Student: The target is a helix-turn-helix transcriptional regulator from Glutamicibacter: MDVDNPITQSIAAQLRARMAEKKIAVKELAEDTGIKLVSLSRYINGKRDIPASTFAIICGSLGLDGGKVLNEALKEFTG

The starting antibody Fv, numbered sequentially along each chain, is: VH: EVQLVESGGGLVQPGGSLRLSCAASGFTISDYVMDWVRQAPGKGLEWVADVDISEDSTIYNQRFKGRFTLSVDRSKNTLYLQMNSLRAEDTAVYYCAREPEDENYFLYWGQGTLVTVSS VL: DIQMTQSPSSLSASVGDRVTITCKASQDVNDEVAWYQQKPGKAPKLLIYSASSLQTGVPSRFSGSGSGTDFTLTISSLQPEDFATYYCQQMLYTPTTFGQGTKVEIK

A model of the two together, with the target as the first chain:
């Protein structure tokens, strides 16, 4: 359910990359999204699949297009 | 051995103030997220606030923000809950709890301290 | 805030019965649900975390299941010491919230 899913890992990596680009800490993302810090940390480190609604909230906070994130993740799997 | 001991509960009049203490032993309080949870007599559980000292983060249930203030004395390994402008509906047993590392659930609980707000 | 709705509010059962308690979240909380047992005058005790993981030292007759919005705590063969009130909790969103409780009474 965790590190063995390349789609999950691609999504997590893209979220981390955007956070780094914007210099957004996990704490700031937690405050903006209302997601508990520990849960959010597990999502962005690829420890758990992200529920669709939670993914949308995170992408909105980071200014990401969720559709593009998913399409990029699919390249890792279907390529 | 992890132990949490609450104290400071008692009888207080509406509009009054009270400070609860949670003395921790068996671990360093700054290494974990600490919480206050309350339970009105015969009722369910309600989360009040938490603090993550390592992240310098304190979060309140909005229902209590402005009246309740959470603080920590690291030298005494003790968590505090300052309660102001108390109302009858604040009557409850107040529990101190500790979350495990990297999880959100409450593994360790104190035995609670009763706060009674009555004329 | 995420509302956690438990069913039933109370039940009576005999020793040896299979007991099922449900908890419904008002929105998707993934598997971020815990279950607690509380006896009168005592603090709650953790039974289940991450919806289905059994906490160390909890008897195997307790089990949890569910994901998303619908969660279940099951006691496969009720024992006299299981007379208590049970609470679910979602821990994905702030504020963390509890169900209203289910009181299990022995007939």
């Amino acid at each position: 359910m965790d590190v063995d899913n390349p789609i999950t890992q691609s999504i997590a990596a893209q979220l981390r990359a955007r956070m780094a680009e914007k210099k957004i800490a996990v704490k700031e993302l937690a405050e903006d999204t209302g997601i508990k810090l520990v849960s959010l940390s597990r999502y962005i480190n690829g420890k758990r699949d992200i529920p669709a609604s939670t993914f949308a909230i995170i992408c909105g906070s980071l200014g990401l297009d969720g559709g593009k994130v998913l399409n990029e993740a699919l390249k890792e799997f279907t390529g | 051995e992890v132990q949490l001991v609450e104290s400071g509960g008692g009888l207080v009049q509406p509009g009054g103030s009270l400070r609860l203490s949670c003395a921790a032993s068996g671990f360093t309080i700054s290494d974990y997220v600490m919480d206050w949870v309350r339970q009105a007599p015969g009722k369910g559980l309600e989360w009040v606030a938490d603090v993550d000292i390592s992240e310098d983060s304190t979060i309140y249930n909005q229902r209590f923000k402005g009246r309740f203030t959470l603080s920590v004395d690291r030298s005494k390994n003790t968590l505090y809950l300052q309660m102001n402008s108390l109302r009858a509906e604040d009557t409850a047993v107040y529990y101190c709890a500790r979350e495990p590392e990297d999880e959100n659930y409450f593994l360790y609980w104190g035995q609670g301290t009763l706060v009674t707000v009555s004329s | 805030d995420i509302q956690m709705t438990q069913s039933p509010s109370s039940l009576s059962a005999s020793v040896g019965d299979r007991v099922t308690i449900t908890c419904k979240a008002s929105q998707d909380v993934n598997d971020e649900v815990a279950w607690y047992q509380q006896k009168p005058g005592k603090a709650p005790k953790l039974l289940i975390y991450s919806a289905s993981s059994l906490q160390t030292g909890v008897p195997s007759r307790f089990s949890g299941s569910g994901s998303g919005t619908d969660f279940t705590l099951t006691i496969s063969s009720l024992q006299p010491e299981d007379f208590a009130t049970y609470y679910c909790q979602q821990m994905l969103y702030t504020p963390t919230t509890f169900g209203q409780g289910t009181k299990v009474e022995i007939k």

Tutor: All structures and effects on binding here come from prediction, not measurement.

Student: Light-chain E32 hydrogen-bonds to target S39 and forms salt bridges with R42 and R48. Light-chain S50 grazes target R48, and light-chain Y93 contacts target I35 and T54. Does E32Y/S50D/Y93E improve binding?

Tutor: No, predicted binding is much worse, and the mutant has no reliable placement on the target. Losing both the salt bridges and the ring against target I35 may be responsible.

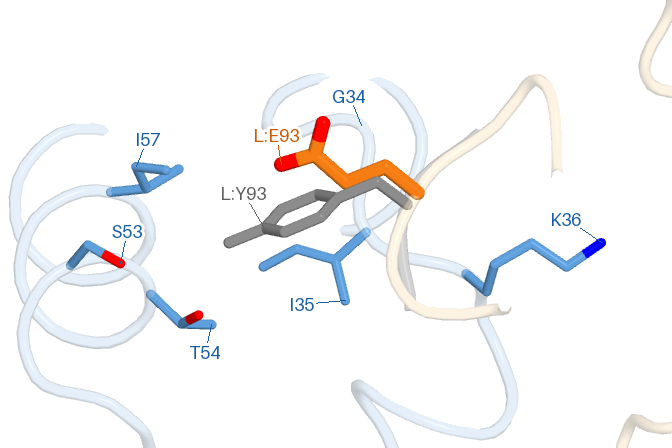
Light-chain Y93E is overlaid on the starting pose near target I35 and T54, with the old side chain gray, the new orange and target residues blue. The close-ups each come from a single predicted structure, whose polar contacts are dashed; only those that persist from model to model count as bonds in the text.

Student: Light-chain L92 and T94 make backbone hydrogen bonds with target K36 and G34, respectively, and the leucine rests against target Y43. Should I prioritize L92D/T94Q?

Tutor: No, expected binding falls sharply. The mutant's position is too uncertain to show why this pair fares badly in the starting design.

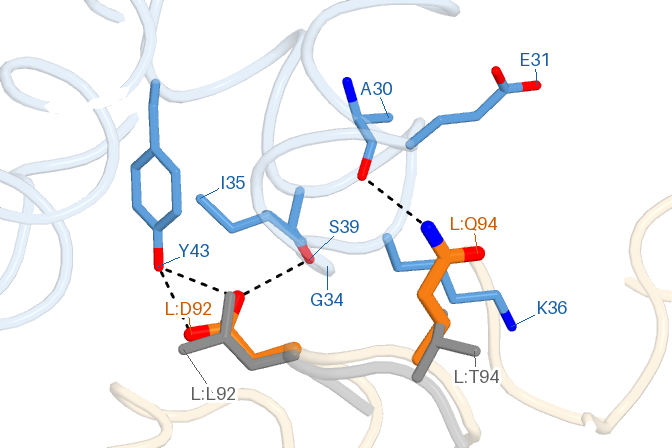
Light-chain L92D/T94Q is shown with target G34, K36 and Y43.

Student: Heavy-chain S57 brushes target K27. Light-chain N30 lies against target P51 and hydrogen-bonds to Y43 and the D49 backbone. Does heavy-chain S57V with light-chain N30Q help or hurt?

Tutor: It hurts predicted binding badly, leaving no dependable pose. Glutamine's extra carbon might push the amide past its partners, though the valine could also contribute.

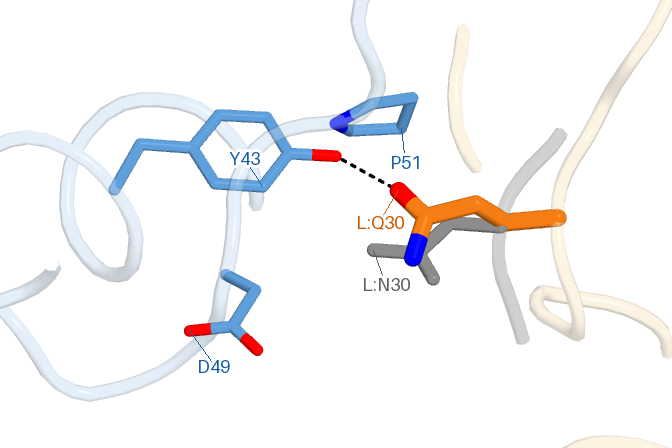
Light-chain N30Q is shown with target Y43, D49 and P51.

Student: Heavy-chain N104 sits against target K36 and hydrogen-bonds to S39. Is heavy-chain S57K/N104Y a gain in affinity?

Tutor: No, modelled affinity drops steeply, and the new contacts are uncertain. Tyrosine may crowd a small polar site, while the lysine may repel target K27.

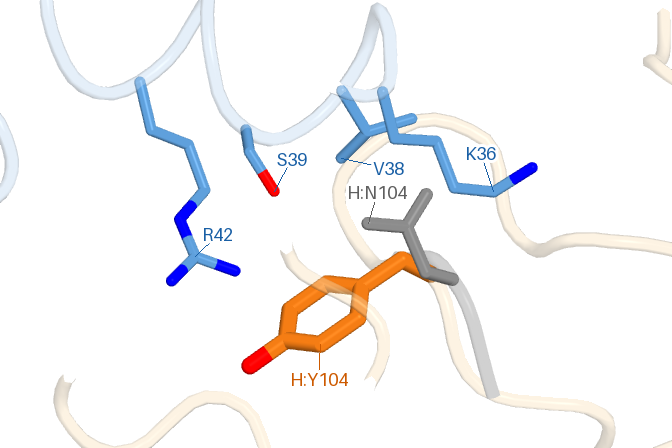
Heavy-chain N104Y is shown with target K36, V38 and S39.

Student: Heavy-chain E103 forms a salt bridge with target R42, and light-chain D28 skims target P51 and S53. Is heavy-chain E103A with light-chain D28T/L92N tighter or looser?

Tutor: Far looser, by prediction, with no trustworthy pose. Alanine cannot keep that salt bridge, which is one plausible cost among the three swaps.

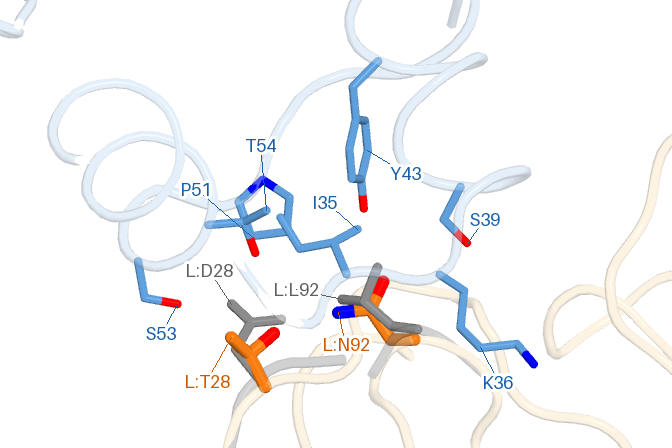
Light-chain D28T/L92N is overlaid on the starting pose near target Y43, P51 and S53.

Student: Light-chain L92, Y93 and T94, in CDR-L3, run alongside target G34 to K36. Does L92F/Y93W/T94V improve binding?

Tutor: No, computed binding is worse. The larger rings may fit poorly where the backbones meet, but there is no reliable pose to confirm that.

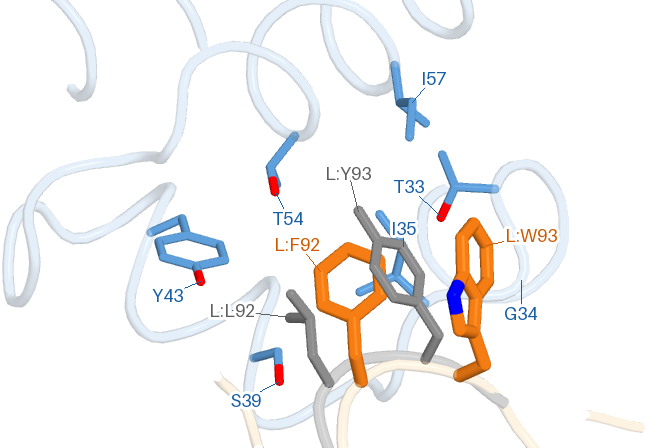
Light-chain L92F/Y93W is shown with target I35, Y43 and T54.

Student: Should I prioritize heavy-chain S57P/E103Y with light-chain T94L, changing residues that touch target K27, R42 and G34?

Tutor: No, predicted binding falls a long way, and the placement is unclear. The charge that pairs with target R42 is removed again, and proline might distort CDR-H2.

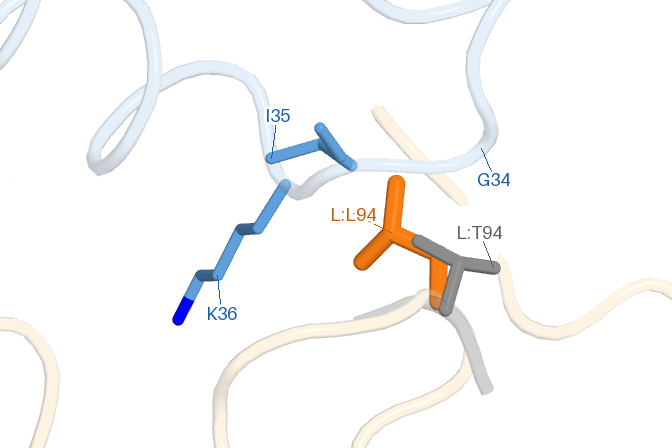
Light-chain T94L is shown with target G34, I35 and K36.

Student: Heavy-chain S57 only just reaches target K27, as light-chain M91 does target K36 and S39. Does heavy-chain S57Y with light-chain M91A help or hurt?

Tutor: It helps predicted binding, and this becomes the working design. The tyrosine lies against target K27 and L37, while the alanine's contacts stay faint. A ring covering leucine and lysine's hydrocarbon stem is a plausible benefit, but neither swap is tested alone.

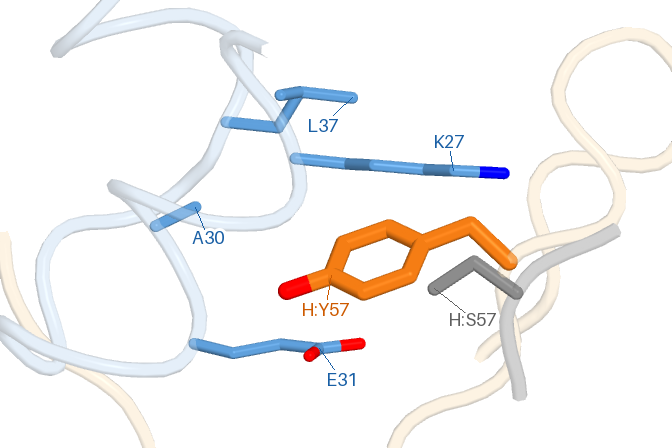
Heavy-chain S57Y is shown with target K27 and L37.

Student: Light-chain S50 now hydrogen-bonds to target R48, and heavy-chain N104 still meets target K36 and S39. Does heavy-chain N104R with light-chain S50D gain affinity?

Tutor: No, expected affinity is greatly reduced, with no settled pose. Arginine may be too long and too positive beside target K36 and R42, though the aspartate could share the blame.

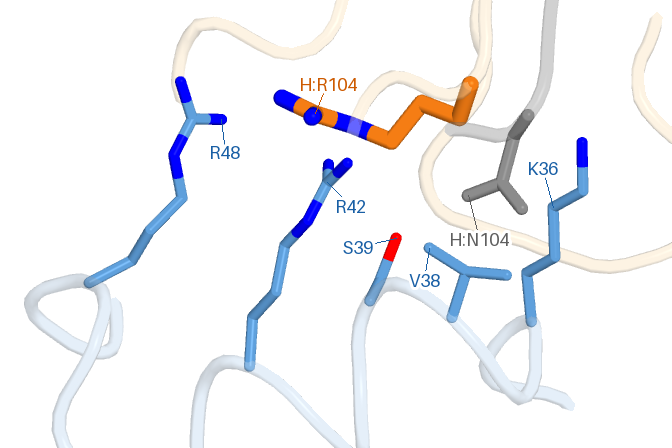
Heavy-chain N104R is shown with target K36, S39 and R42.

Student: Light-chain E32 engages target S39, R42 and R48, and light-chain T94 pairs with the target G34 backbone. Is E32D/T94N tighter or looser than the working design?

Tutor: Looser, as modelled. The aspartate keeps both salt bridges but loses the bond to target S39. The asparagine keeps the backbone pairing and adds a hydrogen bond and packing with target K36. The acid's shorter reach may outweigh those additions.

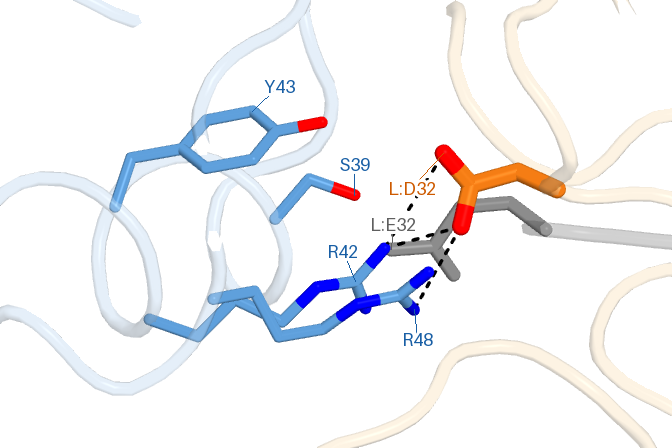
Light-chain E32D is shown with target S39, R42 and R48.

Student: Light-chain Y93 leans on target I35 and hydrogen-bonds to T54, while its neighbours pair with the target backbone. Does light-chain L92D/Y93F/T94Q improve binding?

Tutor: Yes, predicted binding improves, and all three swaps join the working design. Both backbone bonds persist. The aspartate adds hydrogen bonds to target S39 and Y43, and the glutamine adds one to the target A30 backbone. Phenylalanine gives up the hydroxyl's bond but nestles against target I35 and I57. Elsewhere, light-chain D28 settles against target P51, and light-chain E32 loses its bond to target S39.

Light-chain L92D/T94Q fares badly in the starting design, so context matters. The difference could lie in the phenylalanine, the two swaps already kept, or both.

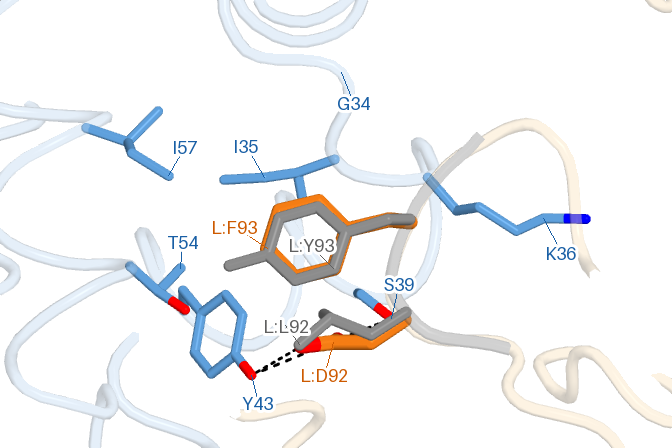
Light-chain L92D/Y93F is shown with target I35, S39, Y43 and I57.

Student: Light-chain D31 forms a salt bridge with target R48, which light-chain S50 now only grazes. Should I prioritize D31N/S50T?

Tutor: There's no particular reason to: expected binding is about the same, so the working design stays. The asparagine hydrogen-bonds to target R48, the threonine hardly meets it, and light-chain E32 gains packing against it. Those contacts may make up for the lost charge.

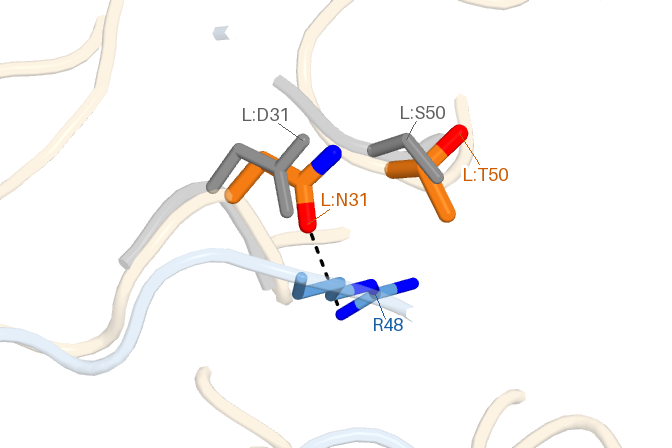
Light-chain D31N/S50T is shown with target R48.

Student: Heavy-chain P100 and E101, in CDR-H3, have no lasting contact with the target. Does P100A/E101K help or hurt?

Tutor: It helps computed binding, and both swaps are carried forward. The contacts don't explain it: neither new residue steadily touches the target, and heavy-chain N104 loses packing against target V38. Altered loop flexibility or charge is a possibility.

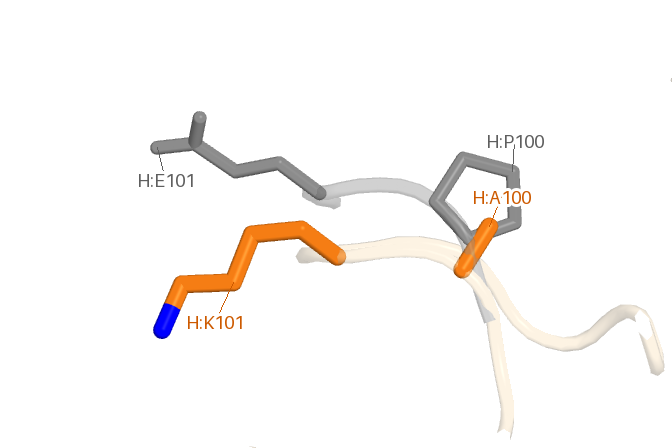
Heavy-chain P100A/E101K is shown with no target residue near enough to draw.

Student: Heavy-chain N104 contacts target K36 and S39, and light-chain E32 pairs with target R42 and R48. Is heavy-chain N104H with light-chain E32R a gain in affinity?

Tutor: No, predicted affinity plunges. The new arginine faces two target arginines, so repulsion probably replaces attraction. The histidine rests against target K36 and V38 without bonding to S39. Heavy-chain E99 also loses its salt bridge to target K36, and light-chain F93 its packing against target I57.

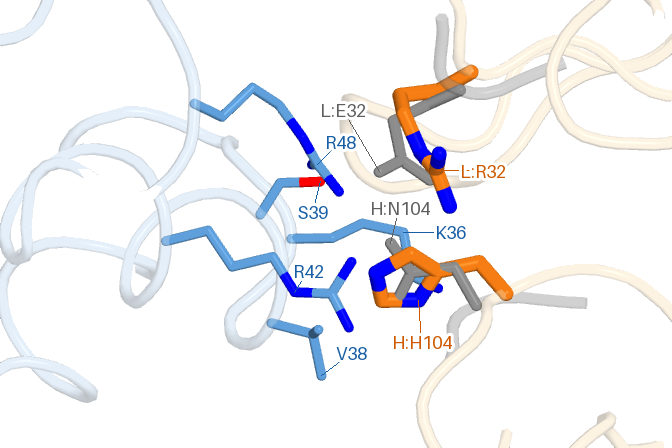
Heavy-chain N104H and light-chain E32R are shown with target S39, R42 and R48.

Student: Light-chain D92 hydrogen-bonds to target S39 and Y43, and light-chain Q94 to the target A30 backbone. Is D92N/Q94D tighter or looser?

Tutor: Much looser, in the prediction. The bonds to target S39 and A30 disappear, and light-chain F93 loses its packing against target T54 and I57. The new aspartate forms a salt bridge with target K36, but heavy-chain E99 loses its own. That trade, even with extra packing at target L37 and V38, apparently cannot cover the losses.

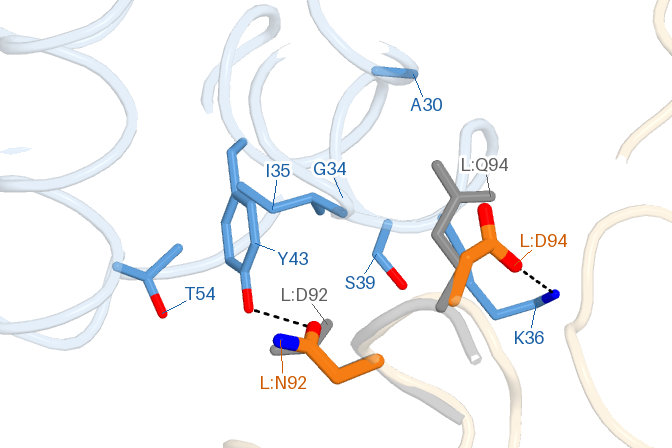
Light-chain D92N/Q94D is shown with target A30, K36, S39 and Y43.

Student: Heavy-chain E99 pairs with target K36, heavy-chain D102 bonds through its backbone to target R42, and light-chain F93 touches target I35, T54 and I57. Does heavy-chain E99L/D102E with light-chain F93W improve binding?

Tutor: No, modelled binding is far worse. The glutamate keeps the backbone bond, and the tryptophan keeps its neighbours and adds target G34, but the leucine has no steady contact. Heavy-chain E55 loses its bond to target K27, and light-chain Q94 bonds to target K36 instead of A30. The missing salt bridge or shifts around the larger ring could be responsible.

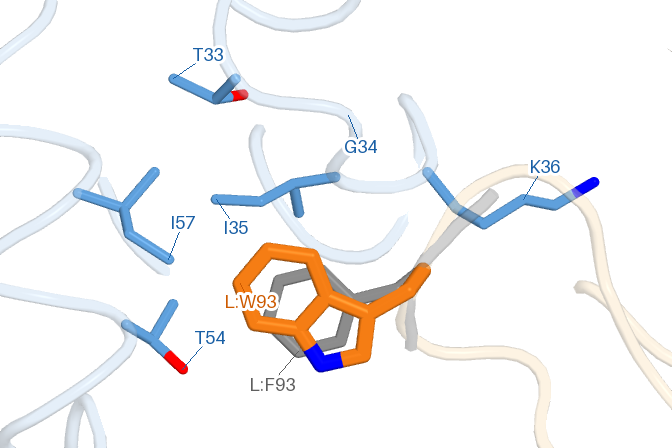
Light-chain F93W is shown with target G34, I35, T54 and I57.

Student: Which design comes out best overall?

Tutor: The one carrying heavy-chain S57Y/P100A/E101K and light-chain M91A/L92D/Y93F/T94Q. It is predicted to bind far better than the start, with a confidently modelled interface: VH: EVQLVESGGGLVQPGGSLRLSCAASGFTISDYVMDWVRQAPGKGLEWVADVDISEDYTIYNQRFKGRFTLSVDRSKNTLYLQMNSLRAEDTAVYYCAREAKDENYFLYWGQGTLVTVSS VL: DIQMTQSPSSLSASVGDRVTITCKASQDVNDEVAWYQQKPGKAPKLLIYSASSLQTGVPSRFSGSGSGTDFTLTISSLQPEDFATYYCQQADFQPTTFGQGTKVEIK

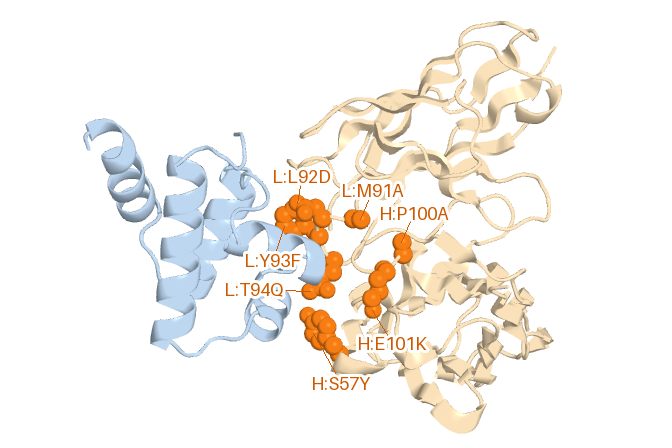
The final complex has the target pale blue, the binder pale orange and side chains that differ from the start as orange spheres.

Student: What does this target want from a binder?

Tutor: The predictions favor acids facing its basic residues: heavy-chain D50 and E99 at target K36, heavy-chain E103 at target R42, and light-chain E32 between target R42 and R48. At light-chain 31, a neutral hydrogen-bonding residue appears sufficient.

They also favor rings on its nonpolar patches, with heavy-chain Y57 against target K27 and L37, and light-chain F93 against target I35, T54 and I57. In that setting, light-chain D92 and Q94 add side-chain hydrogen bonds to the backbone pairing. Small amides suit heavy-chain 104 and light-chain 30, and heavy-chain A100 with K101 is favored without steady contact.

They argue against a positive charge at light-chain 32, bulkier residues at heavy-chain 104, tryptophan or glutamate at light-chain 93, and removing the acids at heavy-chain 99 or 103. Since every mutant combines swaps, each of these preferences remains an inference.